The target is a bacterial acylphosphatase.

Target sequence: MTVERRRIIVSGRVQGVGFRWFVRDVADELGLAGWVRNLPDGRTVEVLAEGPAAQLERLMEAVRRGPPGSYVAGCTETADPGSEPLSGFEITR

Starting nanobody sequence, numbered sequentially along the chain: QVQLVESGGGLVQAGDSLRVSCAGSGFTFSGYAMGWFRQAPGKEREFVASILRDGTTGYADSVRGRFTISRDNAESMMYLQMNSLKPEDTAVYYCAARAGRRRYYPDPEVYLYWGQGTQVTVSS

A model of the two together, with the target as the first chain:
């Protein structure tokens, strides 16, 4: 199975609503490596995820929906050629 | 670049012991659950043993009591001590790494990174 890396930018009411924990829980279930963080603008969450394309697509579906109390105004993904070492799936700064 | 490299395979006689090793690089070893799988000629890859981030171990019924999995996070190493080997243990042994925190995953499809394997042959 080919492993891919994706960078996902999520905008809207996505900070302070449990969004990062939601993303980590979904990634844990799917077996994805990577991280999730709040950006300094107060309205954007950034996700880096690595794994099979099918599992990455399932993560995207969950991220577009978001947890209760959130509102996803926009969600974009791009392929990420980066090779930084990952430590499971973590919430990061 | 993530790499898992197995070593320590070889030809032994039934009843012997053998220890295989797995070296990891390109990722933070302690952040992953690790596992051993094996594949005999003409058979599907099967689960052998797993060791979680917290050291919790799990074993396939066919090896329980004979095999011991361990890890050394400081050295980025995982080991499989195989005692009382039988001809049916003959296989290529694969090291694998899985992200996530769930306890038991015998399914090879949930493992993210794989080594190339080391051959273990047990003659009678």
């Amino acid at each position: 199975m080919t492993v891919e890396r994706r960078r996902i930018i999520v905008s809207g009411r996505v900070q302070g609503v449990g969004f990062r924990w939601f993303v980590r829980d979904v990634a844990d279930e799917l077996g994805l490596a990577g991280w999730v963080r709040n950006l300094p603008d107060g309205r954007t969450v950034e996700v880096l995820a690595e794994g099979p394309a099918a599992q990455l697509e399932r993560l995207m579906e969950a991220v577009r929906r978001g947890p209760p109390g959130s509102y996803v105004a926009g969600c974009t993904e791009t392929a990420d050629p980066g090779s930084e070492p990952l430590s499971g799936f973590e919430i990061t700064r | 670049q993530v790499q898992l490299v197995e070593s320590g395979g070889g030809l032994v006689q039934a009843g012997d012991s053998l220890r295989v090793s797995c070296a990891g690089s390109g990722f933070t070893f302690s952040g992953y659950a690790m596992g051993w799988f094996r594949q005999a000629p003409g058979k599907e890859r099967e689960f052998v043993a797993s060791i979680l981030r917290d050291g919790t171990t799990g074993y396939a019924d066919s090896v329980r009591g004979r095999f011991t999995i361990s890890r050394d996070n400081a050295e980025s190493m995982m080991y499989l001590q195989m005692n009382s080997l039988k001809p049916e243990d003959t296989a290529v042994y694969y090291c694998a790494a899985r992200a996530g925190r769930r306890r038991y995953y015998p399914d090879p499809e949930v493992y993210l990174y794989w080594g190339q394997g080391t051959q273990v042959t047990v003659s009678s």

All structures and outcomes here are model predictions, and none has been measured experimentally.

Round 1 makes G26→S and Y32→L in the binder's CDR1, and the model suggests that they leave affinity far lower than before. Y32 rests against target A33, L86, S87 and G88 and hydrogen-bonds to the L86 backbone, while G26 only grazes target P85. The variant cannot be placed reliably on the target. Leucine may be a poor substitute for the flat ring, although the two mutations are not separated. The starting sequence remains the working design.

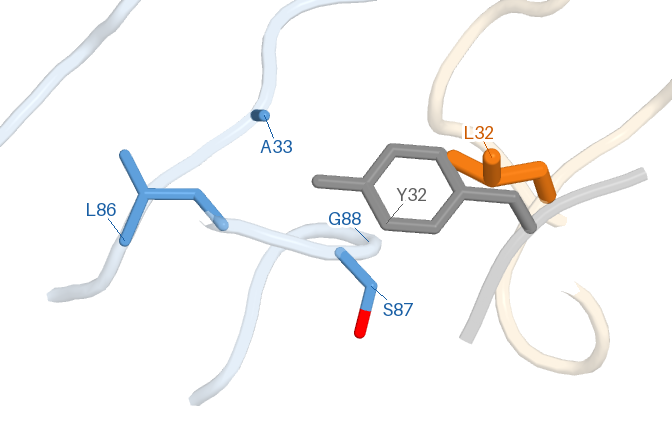
Y32→L beside target A33, L86, S87 and G88, with the old side chain gray, the new one orange and target residues blue. These views use one predicted model apiece and draw its polar contacts as dashes; the description keeps to bonds found in a majority of the models.

In round 2, Y32→N is worth a look, because it sharply impairs predicted binding. A small polar amide replaces the ring that covers target A33 and L86 to G88, and no dependable complex emerges. This single mutation shows how sensitive the position is, probably because the patch needs a broad nonpolar partner.

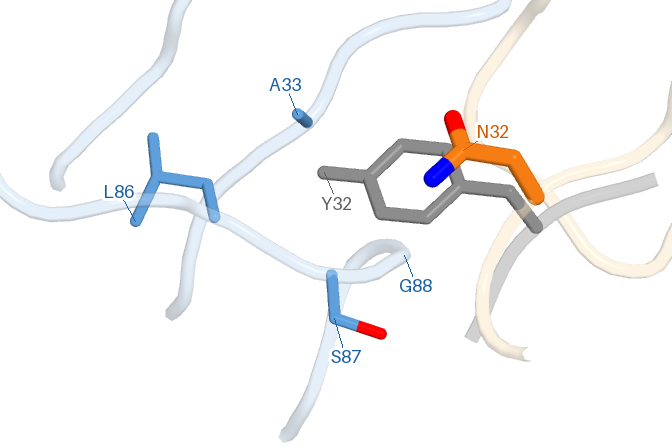
Y32→N with target A33, L86, S87 and G88.

Round 3 combines R98→Y, G100→D, R102→E and Y113→Q in CDR3. In silico, affinity declines steeply relative to the working design. Beforehand, R102 forms a salt bridge with target E29, Y113 hydrogen-bonds to target E50, G100 brushes target D28, and R98 has no stable partner. The new arrangement is uncertain, but carboxylates placed beside D28 and E29 would plausibly be repelled.

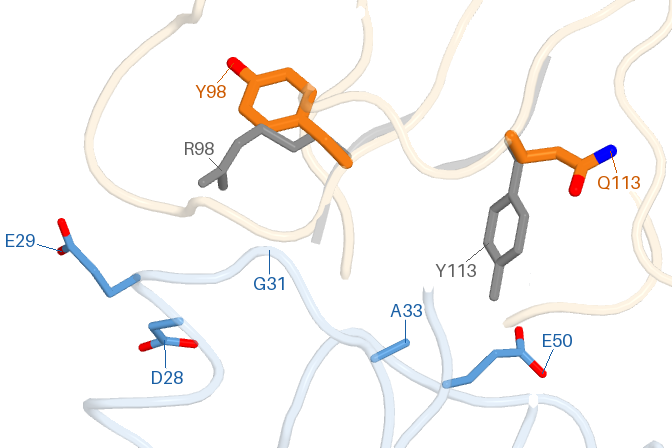
Y113→Q and R98→Y laid onto the earlier design's pose, with target D28, E29, G31, A33 and E50.

Round 4 tries G26→F, T28→L, Y32→I and R98→N, and the variant is predicted to be a much worse binder than the working design. Binder T28 normally lies against target S87 and shares a backbone hydrogen bond with L86. With no trustworthy structure for the variant, the loss cannot be apportioned, though removal of the neighboring ring at 32 is again a suspect.

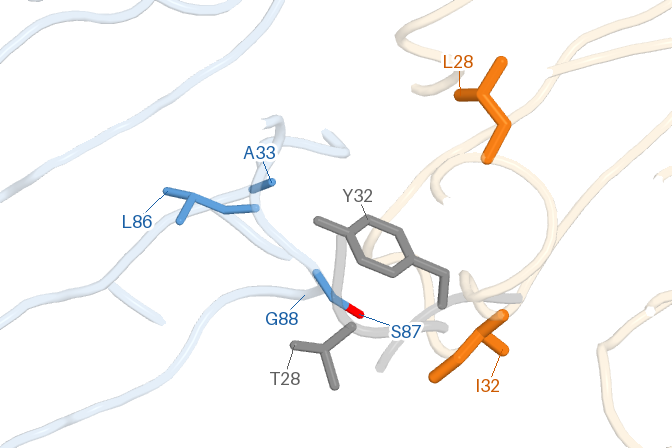
Y32→I and T28→L with target A33, L86, S87 and G88.

Round 5 logs R98→Q. Predicted affinity for the target: greatly worsened. The arginine has no persistent target contact, and the glutamine only skims target G31, yet binder R53 in CDR2 loses its salt bridge to target E90. Direct contacts at 98 do not explain the drop. The arginine may support the loop's shape or supply useful positive charge near an acidic surface.

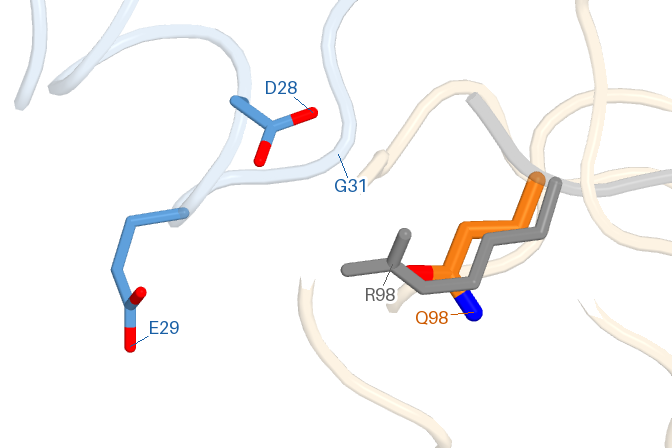
R98→Q with target D28, E29 and G31.

For round 6, the model suggests that Y32→N, R98→H, R102→H and Y113→M leave affinity far lower than before. No binding mode is convincing. Y32→N is already damaging alone, so little can be concluded about the others. Chemically, a mostly neutral histidine is unlikely to keep the salt bridge to target E29, and methionine has no hydroxyl to offer target E50.

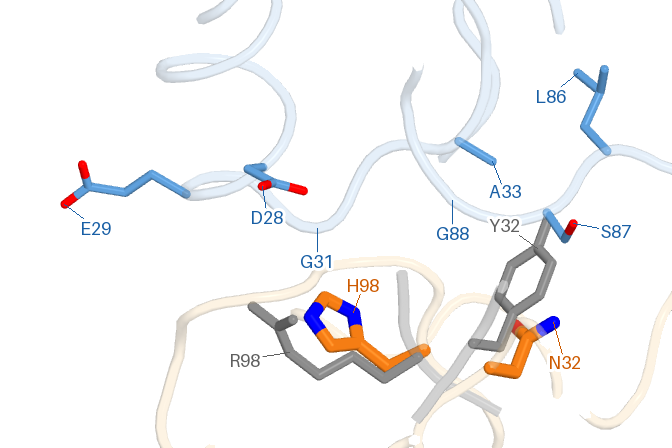
Y32→N and R98→H with target D28, E29, G31, A33 and L86 to G88.

In round 7, binder G31→H deserves a look, because it severely impairs modelled binding. The glycine makes a backbone-to-backbone hydrogen bond with target G88, whereas the histidine variant finds no clear docking position. Such a close approach of two main chains may leave little room for a side chain, or require backbone angles that glycine adopts most easily.

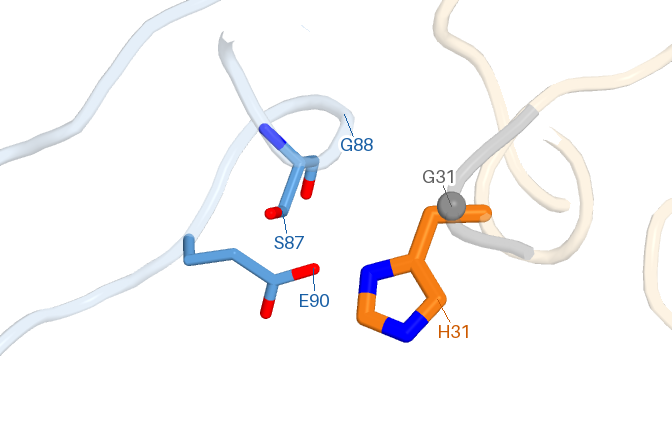
Binder G31→H with target S87, G88 and E90.

Round 8 pairs Y32→S with Y113→T, and computed affinity falls far below that of the working design. Both replacements keep a hydroxyl but give up the ring and its reach. The complex is too uncertain to inspect, though serine probably cannot cover the patch around target A33 and L86, and threonine may fall short of target E50.

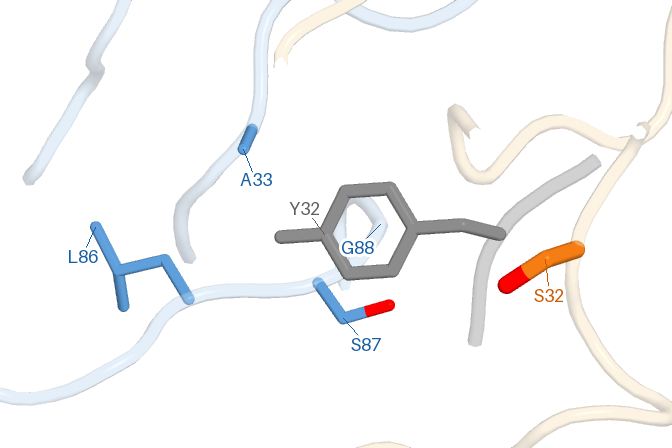
Y32→S with target A33, L86, S87 and G88.

Round 9 introduces G26→S, F27→D, Y32→W and Y113→E, giving a variant expected to bind much worse than the working design. Its position on the target is unresolved. Aspartate puts charge where F27 lightly meets target P85 and L86, and glutamate replaces the hydrogen-bond partner of target E50 with a like charge. Tryptophan may be too large at 32, but this combination cannot establish that.

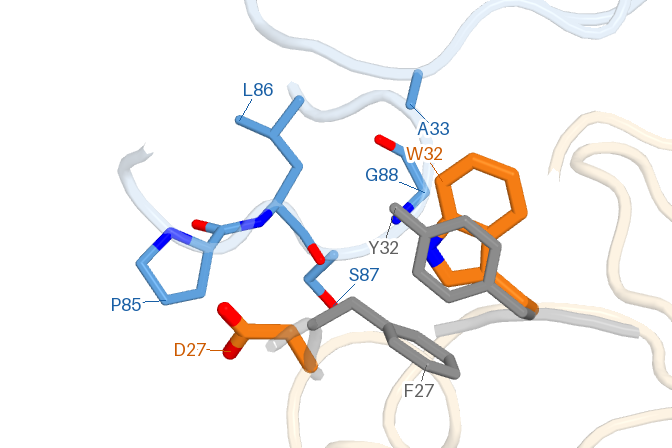
Y32→W and F27→D laid onto the earlier design's pose, with target A33 and P85 to G88.

Round 10 logs Y32→F. Predicted affinity for the target: improved. Phenylalanine keeps the packing against target A33, L86, S87 and G88 and gives up the hydrogen bond to the L86 backbone. Set beside the asparagine result, this suggests that the ring does the useful work, while the hydroxyl's bond may not repay the cost of taking it out of water. The F32 variant becomes the working design.

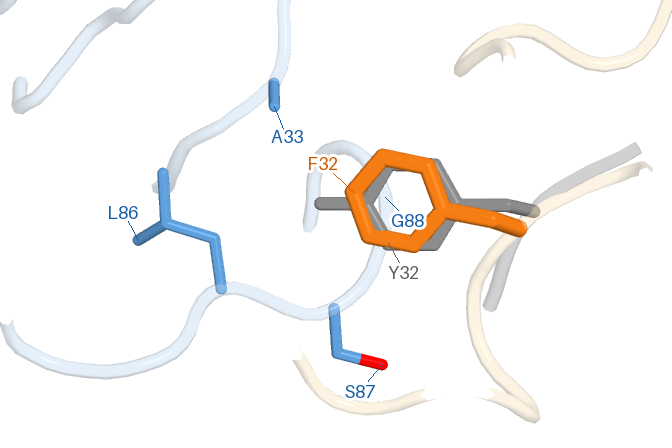
Y32→F with target A33, L86, S87 and G88.

In round 11, the model suggests that F27→G leaves affinity much lower than before. Both residues make only glancing contact with target P85 and L86, so the interface offers no explanation. A hydrophobic side chain here may brace CDR1 against the body of the nanobody, and glycine would leave the loop freer to move.

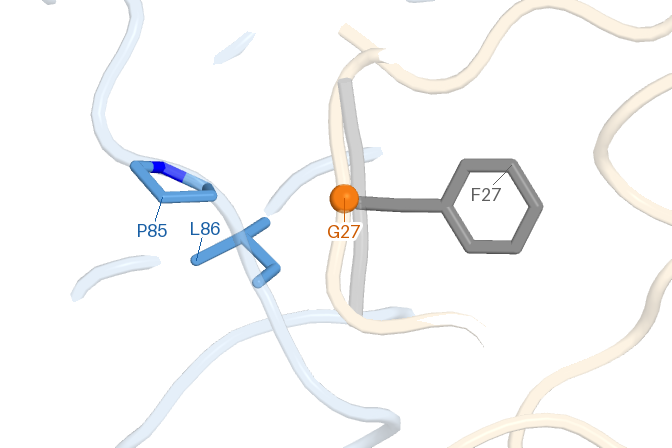
F27→G with target P85 and L86.

Round 12, T28→I with F32→Y, is worth a look, because it hardly moves predicted binding. Isoleucine keeps the backbone hydrogen bond to target L86 and extends its packing from S87 to P85 and L86, while tyrosine regains its own bond to L86. A gain at 28 might offset the return to tyrosine, but T28→I is not tested alone. The working design keeps T28 and F32.

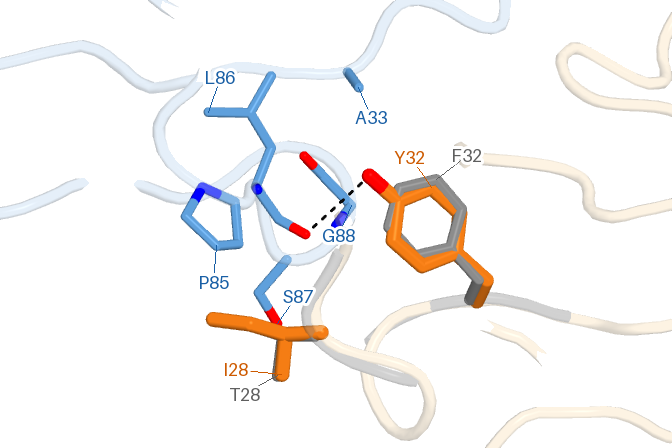
F32→Y and T28→I with target A33 and P85 to G88.

Round 13 makes F27→L, L52→T, P106→R and P108→E. In silico, affinity improves over the working design. Leucine grazes target P85 and L86 just as phenylalanine does, and the other three positions have no lasting target contact before or after. Elsewhere, binder Y113 gains packing against target V3, while the salt bridges from R53 to target E90 and from R102 to target E29 disappear. These contacts do not readily explain the gain, though replacing two prolines may let CDR3 settle differently. All four mutations are carried forward.

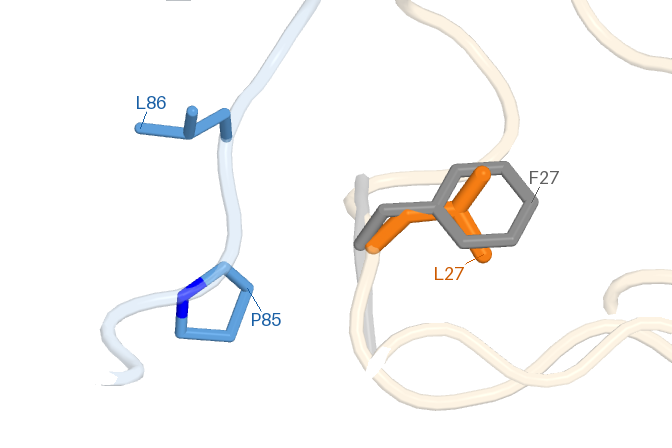
F27→L with target P85 and L86.

Round 14 tests binder G31→L and A99→W, and the variant is predicted to be a far poorer binder than the working design. The small A99 side chain fits against target A33 and G88, and binder G31 bonds to the backbone of that same G88. No credible complex is found after the change. Crowding is a reasonable inference, though either mutation could be responsible.

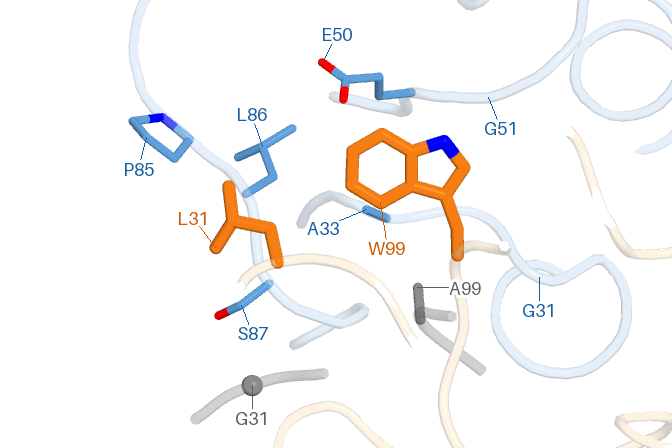
Binder A99→W and G31→L with target G31, A33, E50, G51 and P85 to S87.

Round 15 logs binder G31→N. Modelled affinity for the target: much worse. The backbone pairing with target G88 gives way to an ill-defined complex. Asparagine tolerates some of glycine's unusual backbone angles, so its failure alongside histidine hints that the presence of a side chain is itself the difficulty.

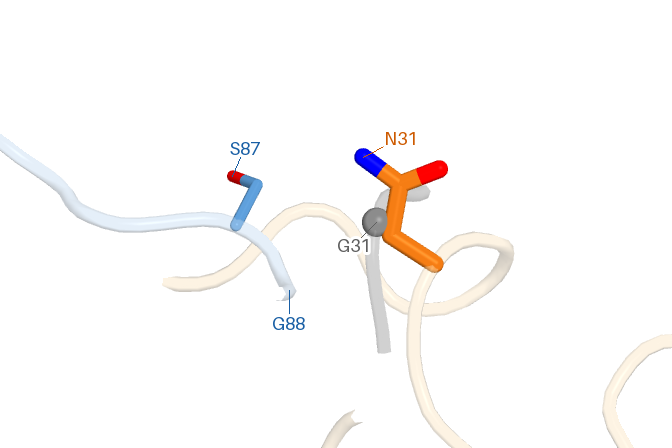
Binder G31→N with target S87 and G88.

For round 16, the model suggests that L27→Y, R101→N, R102→K and Y111→M leave affinity far lower than before. At 101, the packing and salt bridge with target D28 give way to a backbone hydrogen bond, although a close approach to the like-charged target R24 is also relieved. R102 lies against target E29 and bonds to its backbone, whereas lysine holds on to nothing consistently.

Position 27 keeps its light contacts, 111 loses a faint one with target M1, and Y113 leaves target V3. A new hydrogen bond from binder R98 to the target D28 backbone does not make up the difference. A weaker hold on the acidic helix is the likeliest cause, but no mutation is isolated.

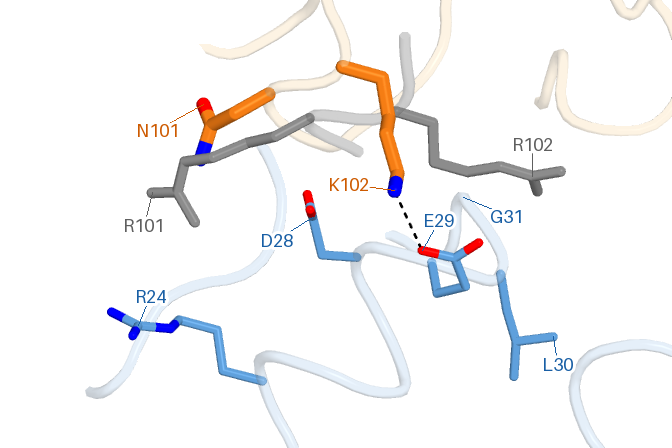
R101→N and R102→K with target R24, D28, E29, L30 and G31.

In round 17, R103→L with V110→A merits a look, because it improves predicted binding. R103 has no regular target partner, while leucine lightly touches target D28, E29, L30 and G31. Position 110 makes no sustained contact either way. The clearer change is at binder R102, which gains salt bridges to target D25 and E29. The pair may help CDR3 present that arginine to the helix, even while removing a positive charge. Both mutations join the working design.

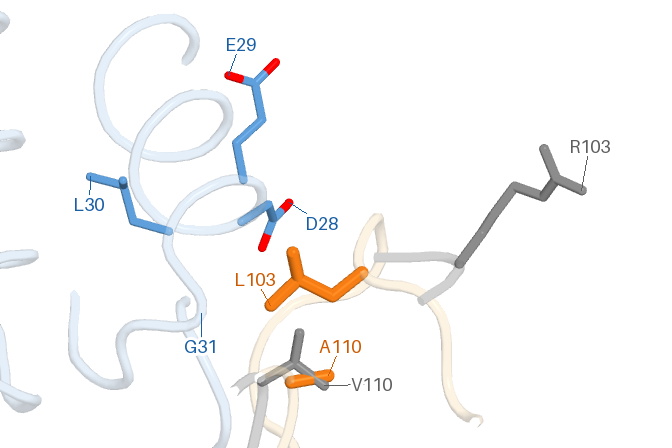
R103→L and V110→A with target D28, E29, L30 and G31.

Round 18 combines binder G26→R, G31→K, Y111→K and Y113→F. Computed affinity drops steeply relative to the working design, and the variant has no reliable placement. G26 and Y111 make only marginal contacts, with target P85 and M1 respectively. Suspicion falls more on losing the glycine that pairs with target G88, and perhaps the Y113 hydroxyl available to target E50.

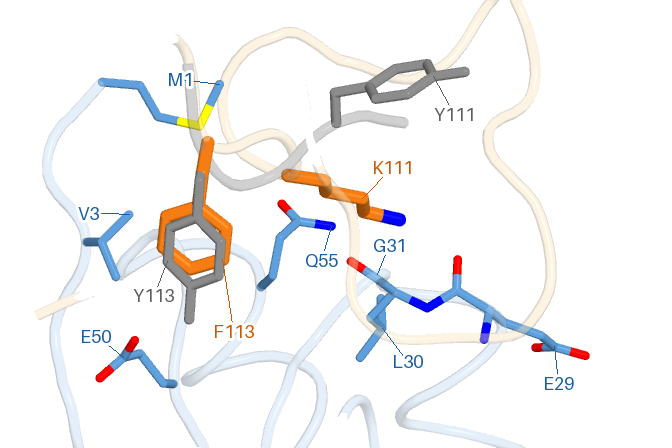
Y113→F and Y111→K laid onto the earlier design's pose, with target M1, V3, E29 to G31, E50 and Q55.

Round 19 makes L27→E, and the variant is expected to bind the target far worse than the working design. Leucine only brushes target P85 and L86, yet with glutamate the model cannot settle on a complex. So slight a contact hardly accounts for the loss. As with glycine, the result fits a role for a hydrophobic residue in supporting CDR1, and L27 stays.

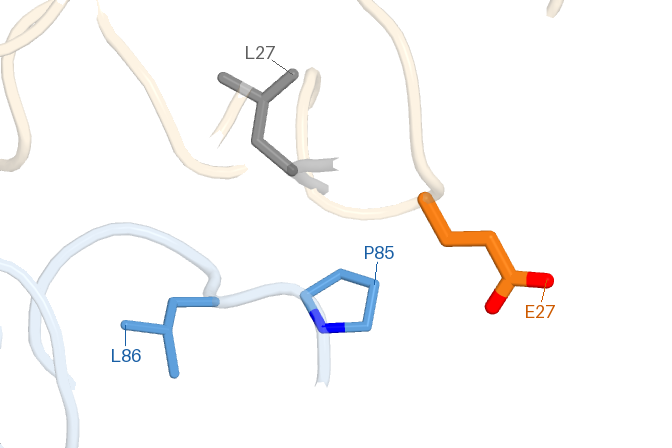
L27→E laid onto the earlier design's pose, with target P85 and L86.

The best design overall comes from round 17 and carries F27→L, Y32→F, L52→T, R103→L, P106→R, P108→E and V110→A. It is predicted to bind far better than the starting nanobody, and its interface is modelled with confidence.

Final sequence: QVQLVESGGGLVQAGDSLRVSCAGSGLTFSGFAMGWFRQAPGKEREFVASITRDGTTGYADSVRGRFTISRDNAESMMYLQMNSLKPEDTAVYYCAARAGRRLYYRDEEAYLYWGQGTQVTVSS

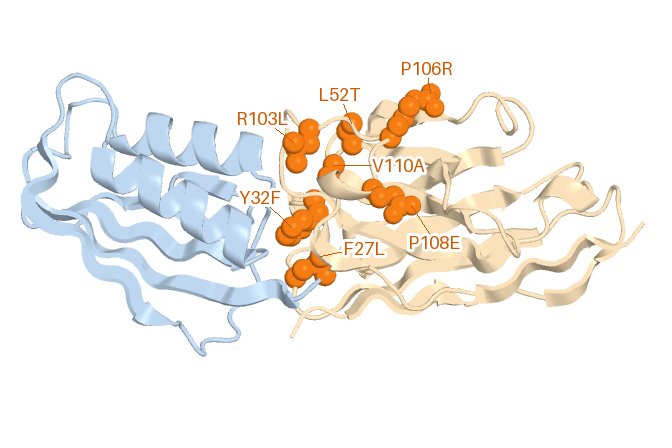
The whole final complex, with the target pale blue, the binder pale orange and side chains that differ from the start as orange spheres.

The predictions favor a binder that lays CDR1 closely along the target's L86 to G88 loop. Binder T28 and G31 supply the backbone hydrogen bonds, and position 31 is best left as glycine, while 28 appears to accept isoleucine. At 32, phenylalanine is preferred over tyrosine for covering this loop and target A33. The small A99 and the nonpolar L112 of the binder complete the packing around A33.

On the acidic helix, the predictions favor arginines at binder 101 and 102, the first pairing with target D28 and the second with D25 and E29. Binder Y113 adds a hydrogen bond to target E50. The case for these three rests on contacts and combined mutations. Placement seems to matter more than total charge, since the favored design has leucine at 103.

The predictions also favor keeping a hydrophobic residue at binder 27 and arginine at 98, although neither has much direct contact with the target. They argue against a side chain at 31, a small or nonaromatic residue at 32, and glycine or an acid at 27. Less certainly, they disfavor bulk at 99 and negative charge facing target D28, E29 or E50.